Designing a nanobody against a bacterial nucleotidyl transferase domain

This site asks a binder to cover greasy side chains while also accommodating nearby charges of both signs. The target, a bacterial polymerase nucleotidyl transferase domain-containing protein, presents a cluster of carboxylates, several arginines, and exposed phenylalanine, leucine and isoleucine side chains. All structures and binding outcomes here are computational estimates, and none has been measured.

Target sequence: MTPELARYLEEALGRLRAALDLEAIYLFGSHARGTADRRSDLDLLVVARTPLPPLERIGLVLELLQDAPLPVEAIVLTPEEFQERRDLPFLQGVLREAKPIYERGKAPT

Starting nanobody: QLQLVESGGGLVQAGGSMRLSCAASRNISLSYMGWHRQAPGKQRELVAKIGRRSTDYADSVKGRFTISRDNTKNTVYLQMNSLKVEDTAVYYCAALDLETYDEYWGQGTQVTVSS

Numbering is sequential along each chain and follows no antibody scheme. In the starting model, CDR2 lies against the target's acidic D41, D43 and E73, while CDR3 reaches from target P54 and L55 across to R85 and F90. Every replacement is in the nanobody and is made on the best design so far.

Round 1 tries D56Y in CDR2. The aspartate forms a salt bridge with target R33 and hydrogen bonds to the backbone of target S30, though it sits near the like-charged D43. The variant ranks far lower and is dropped. It yields no reliable pose to inspect, but losing the charge partner of R33 while adding a bulky ring is a plausible cause.

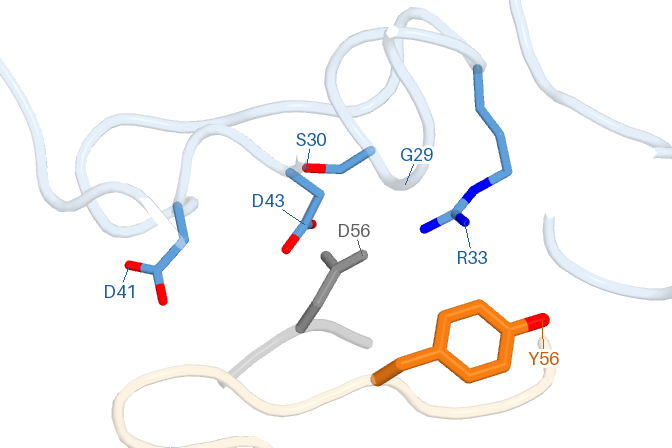
D56Y near target G29, S30, R33, D41 and D43, with the old side chain gray, the new one orange and target residues blue. Dashes in these pictures mark polar contacts in a single prediction; the text goes by what most predictions agree on, which may be fewer bonds.

Round 2 combines Y32I in CDR1 with Y101E in CDR3. Y32 touches target F28, I75 and F90 and hydrogen bonds to D43. Y101 lies against target P54, I75, V76, L77, E81 and R85, with hydrogen bonds to V76 and R85. The pair is predicted to strengthen binding, and both replacements are carried forward. I32 keeps the contacts with I75 and F90, while E101 gains a salt bridge to target R57 despite the nearby E81. Hydrogen bonds from binder D56 and T100 are lost. The new charge pair may outweigh these losses, but neither replacement can be credited alone.

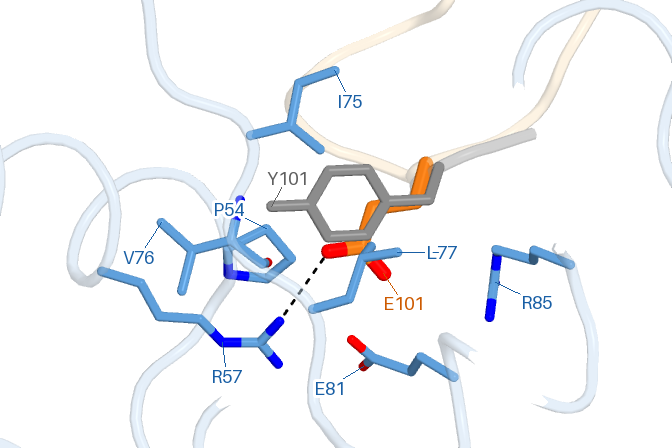
Y101E among target P54, R57, I75, V76, L77, E81 and R85.

Round 3 makes A95Y in CDR3, where the alanine only grazes target F90. The calculation disfavors it. The tyrosine finds no stable partner, binder E101 loses its backbone hydrogen bond to target R85, and binder E103 loses contact with target P89. The added bulk probably disturbs the loop.

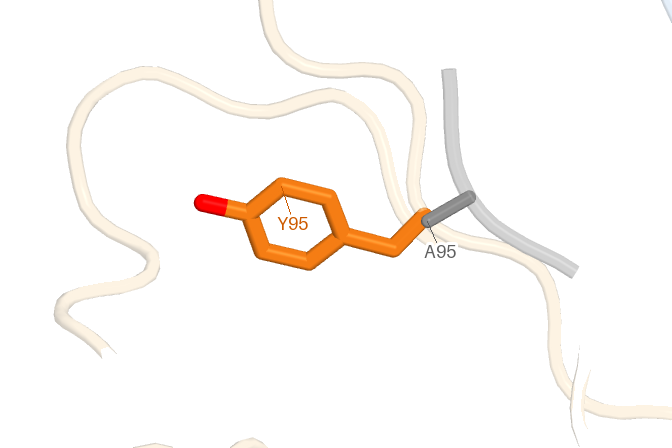
A95Y, with no target residue near enough to be shown.

Round 4 tests E101K, reversing the charge of a residue that pairs with target R57 and rests on P54, L77 and R85. This is predicted to weaken binding. The lysine still touches L77 and R85 but puts a positive charge beside R57, which suggests that this arginine matters more here than the nearby target E81.

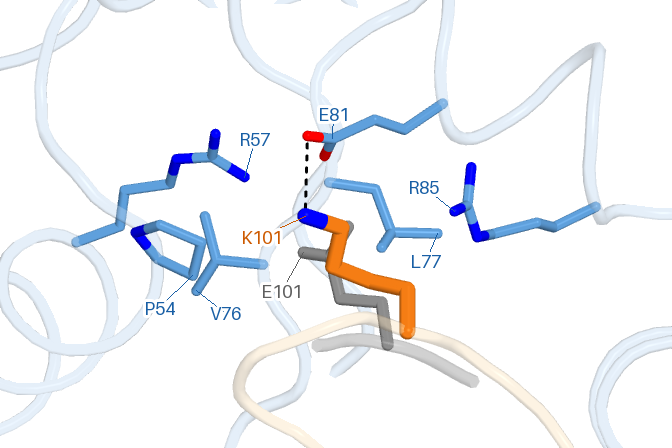
E101K with target P54, R57, V76, L77, E81 and R85.

Round 5 introduces I32N, where the isoleucine sits against target I75 and F90. The design ranks much lower, and its placement on the target is uncertain. A polar amide is likely a poor substitute for hydrocarbon beside these nonpolar side chains, which offer it no hydrogen bonds in exchange for shedding water.

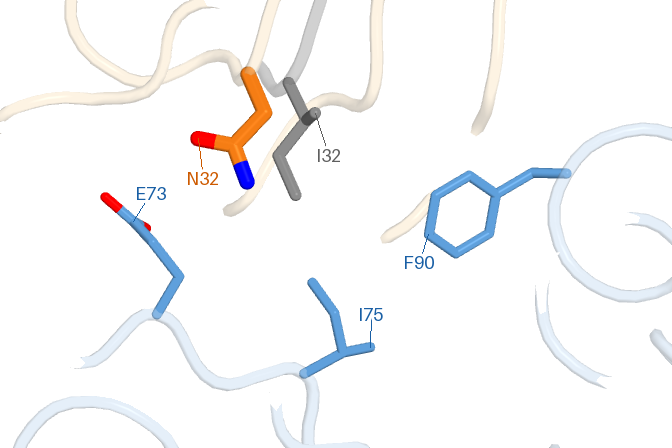
I32N beside target E73, I75 and F90.

Round 6 pairs S54T in CDR2 with L96I in CDR3. The serine touches and hydrogen bonds to target D41, and the leucine covers target I75 and F90. Together they are disfavored, so the pair is set aside. T54 keeps D41 and adds target P71, but I96 retains only F90, and binder I32 also loses I75. Poorer coverage of I75 could be responsible, although this round cannot separate the two replacements.

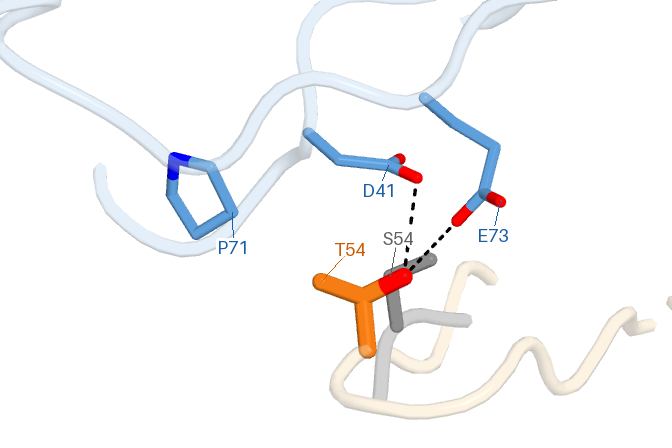
S54T next to target D41, P71 and E73.

Round 7 tries E99Y at a CDR3 position that leans on target L55. It ranks lower. The tyrosine touches the same leucine and gains no other partner, so the local contacts do not explain the drop.

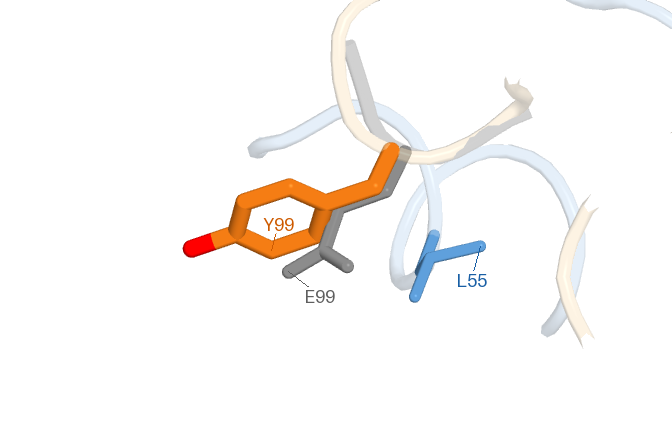
E99Y alongside target L55.

Round 8 makes S54T alone, again replacing the serine that hydrogen bonds to target D41. The calculation favors it, and it joins the best design so far. The threonine now contacts target D41, P71 and E73 and hydrogen bonds to E73. Elsewhere, binder T55 gains a backbone hydrogen bond to D41, and binder H36 and K49 meet target F90 and F28, respectively. The extra methyl group seems to improve the fit while preserving a hydroxyl. This also points to L96I as the liability in round 6, at least in that combination.

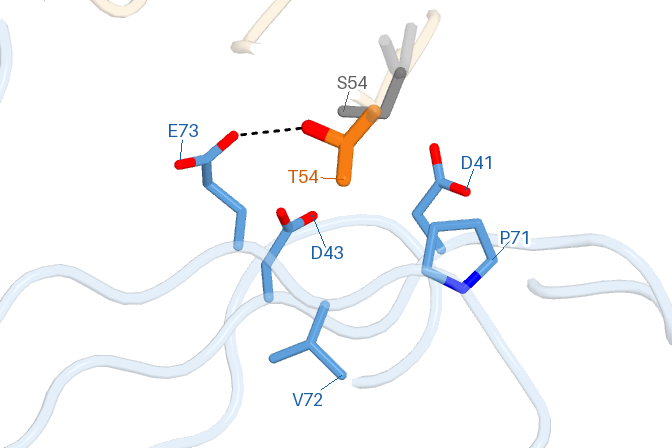
S54T with target D41, D43, P71, V72 and E73.

Round 9 tests T54Y on that threonine, which nestles against target D41, P71 and E73. Binding is predicted to weaken greatly. The tyrosine still hydrogen bonds to E73 but loses P71. Binder R52 loses its backbone hydrogen bond to E73, and the packing just gained by H36 and K49 disappears. The ring is probably too large to let CDR2 sit closely.

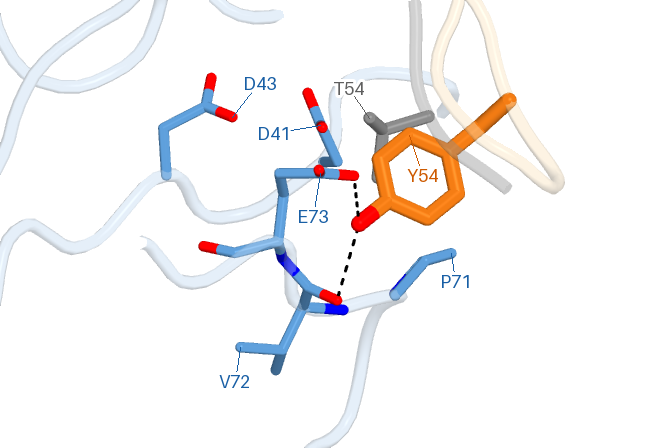
T54Y among target D41, D43, P71, V72 and E73.

Round 10 tries T54N, exchanging the same threonine and its contacts with target D41, P71 and E73 for an amide. The variant ranks lower. Asparagine hydrogen bonds to target D41 and D43, yet it misses P71, and the backbone bond from binder T55 is lost. Shape appears to count for more here than additional polar contacts.

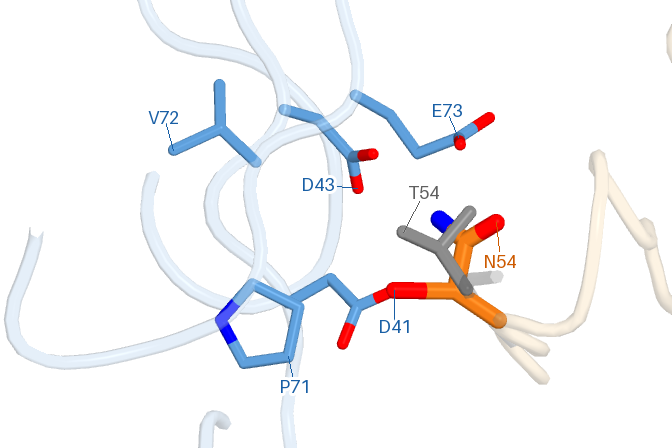
T54N near target D41, D43, P71, V72 and E73.

Round 11 makes Y57W in CDR2, where the tyrosine engages target R33 through a backbone hydrogen bond. It is disfavored by the calculation. Tryptophan keeps that bond and adds nothing, leaving no evident cause at the interface.

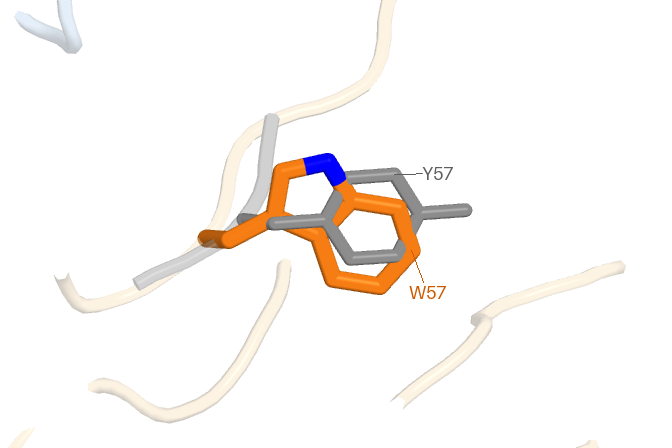
Y57W, with no target residue within drawing range.

Round 12 introduces D56E, lengthening the aspartate that pairs with target R33 near the acidic D43 and E97. The result ranks far lower. Glutamate keeps the salt bridge and even adds contacts with target G29 and S30, but binder K49 no longer rests on target F28, nor binder A94 on target F90. Accommodating the extra methylene may shift the nanobody away from those rings.

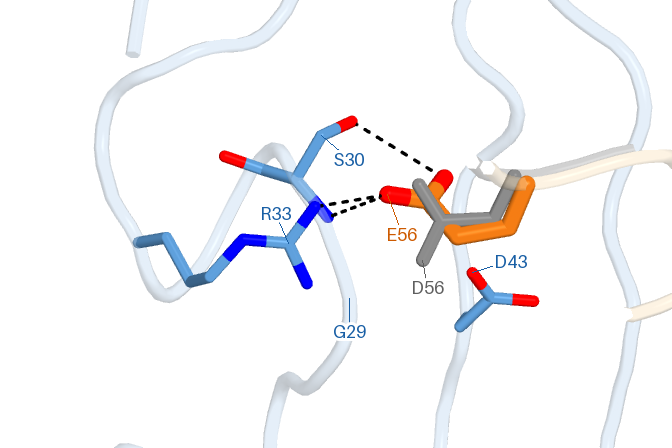
D56E beside target G29, S30, R33 and D43.

Round 13 tests L30N in CDR1, where the leucine now only brushes target L55. This is predicted to strengthen binding, and N30 is carried forward. The asparagine makes equally marginal contact, so the interface offers no clear explanation. A polar residue may simply suit this peripheral loop position better.

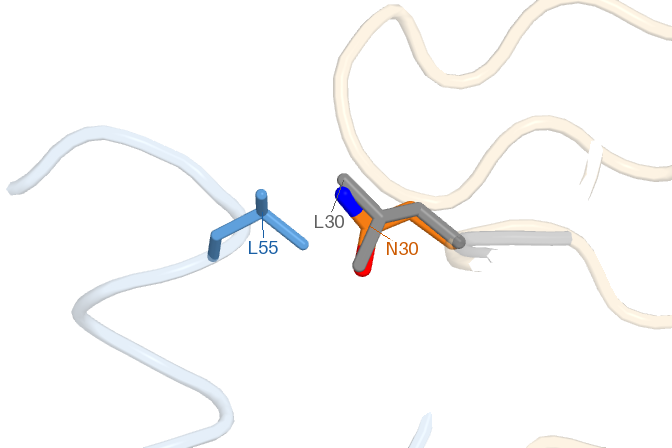
L30N near target L55.

Round 14 tries L96F on the leucine covering target I75 and F90. The ranking is essentially unchanged, and leucine stays. Phenylalanine covers the same residues, while binder A94 and W105 lose F90 and binder E103 loses its hydrogen bond to target L91. The ring seems to fit at some expense to its neighbors.

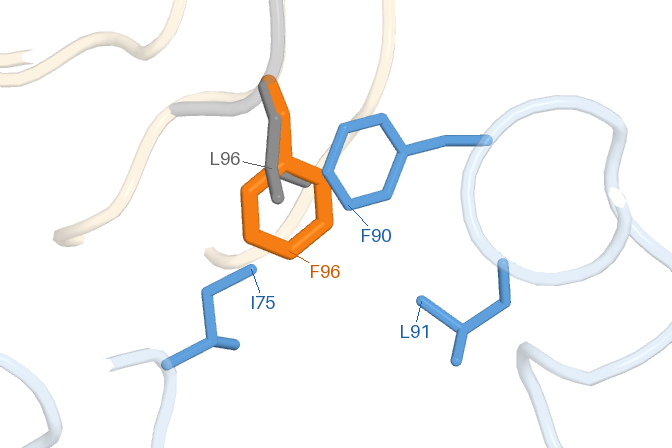
L96F with target I75, F90 and L91.

Round 15 combines L98F and E103R in CDR3. L98 touches target I58, while E103 lies along target L88, P89 and F90 and hydrogen bonds to the backbone of F90 and L91. The calculation strongly disfavors the pair and gives no dependable pose. A carboxylate suits the free backbone NH groups at the start of a helix, and arginine cannot accept those bonds. That is a plausible cause, but crowding by F98 could also contribute.

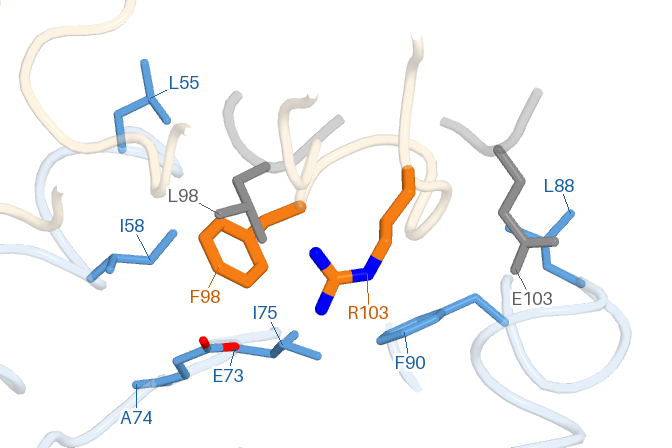
L98F and E103R with target L55, I58, E73, A74, I75, L88 and F90.

Round 16 makes A94F, enlarging a CDR3 alanine that touches target F90. It ranks much lower. The phenylalanine still meets F90, and binder T100 and D102 gain polar contacts with target R85. However, binder K49 loses target F28, and binder T54 loses its packing against target P71 and E73. The ring may act as a wedge that unseats CDR2.

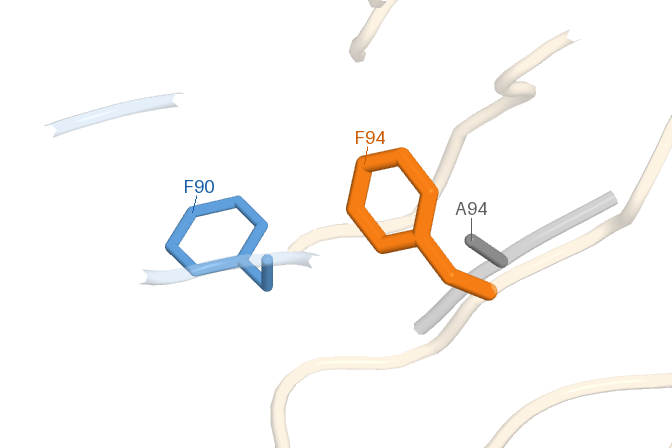
A94F next to target F90.

Round 17 tests A95I, returning to the alanine that skims target F90. Binding is predicted to weaken. Like tyrosine earlier, isoleucine makes no lasting target contact, so the cost may lie in how a larger side chain fits within the nanobody itself.

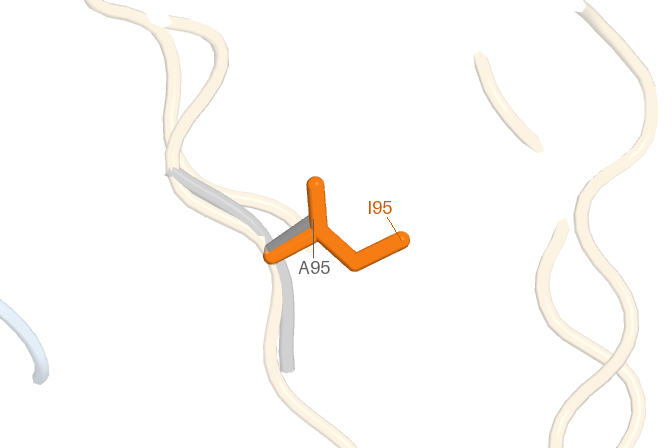
A95I, with no target residue close enough to appear.

Round 18 introduces L96Y at the leucine lying over target I75 and F90. The calculation has no real preference, so leucine is retained. Tyrosine additionally reaches target L91, but binder A94 and W105 again lose F90, and the gain and losses apparently cancel.

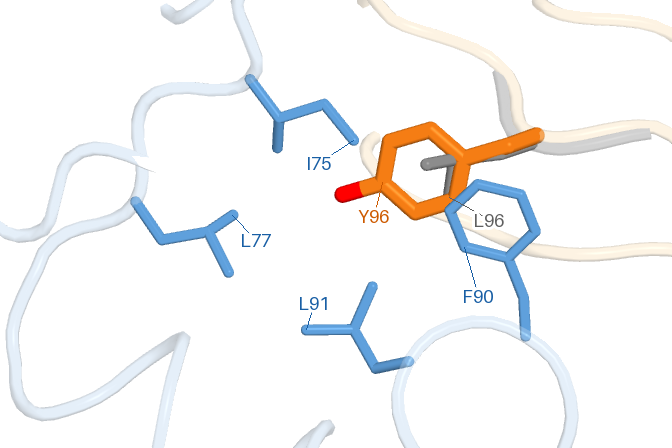
L96Y among target I75, L77, F90 and L91.

Round 19 pairs T54G with E101Y. In the best design so far, T54 contacts target D41, P71, V72 and E73, and E101 pairs with target R57 while touching P54, L77 and R85. The combination ranks lower. Glycine hardly reaches D41 and E73, while the tyrosine regains target I75 and V76 but gives up the salt bridge. Either the lost packing or the lost charge pair could account for the result.

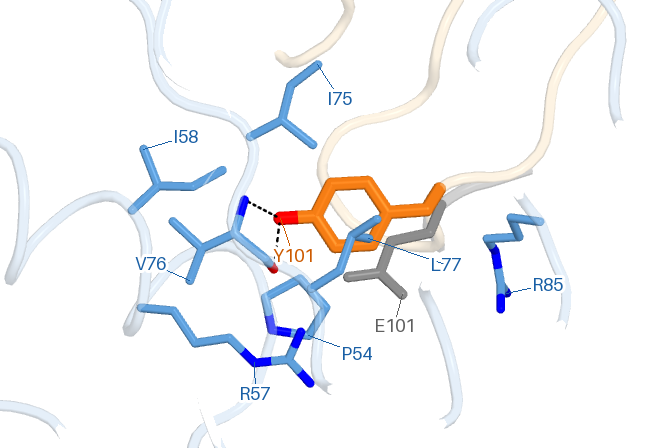
E101Y with target P54, R57, I58, I75, V76, L77 and R85.

The best design overall comes from round 13. It carries L30N, Y32I, S54T and Y101E, ranks far higher than the starting nanobody, and has a confidently predicted interface.

Final nanobody: QLQLVESGGGLVQAGGSMRLSCAASRNISNSIMGWHRQAPGKQRELVAKIGRRTTDYADSVKGRFTISRDNTKNTVYLQMNSLKVEDTAVYYCAALDLETEDEYWGQGTQVTVSS

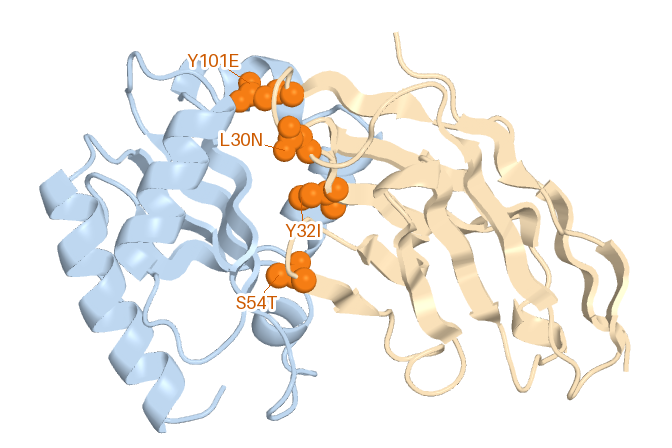
The whole final complex, with the target pale blue, the binder pale orange and side chains that differ from the start as orange spheres.

For this target, the predictions favor nonpolar coverage of I75 and F90, supplied by binder I32, A94 and L96, with framework H36 and W105 also meeting F90. Position 96 tolerates an aromatic ring without benefiting from it. Around this patch, the favored design places acidic side chains at specific partners: binder D56 at target R33, E101 at target R57, and E103 at the backbone of target F90 and L91, although E103 is never tested alone.

Against the target's acidic cluster, the predictions favor a closely seated CDR2, with a compact threonine at binder position 54, K49 paired with target D43, and backbone hydrogen bonds from binder R52 and T55. At the edge, they prefer asparagine to leucine at binder position 30. The binder changes to avoid are extra bulk at 54, 56, 94 and 95, a polar amide at 32, and a positive charge at 101. A new local contact is seldom favored when it costs packing elsewhere in the interface.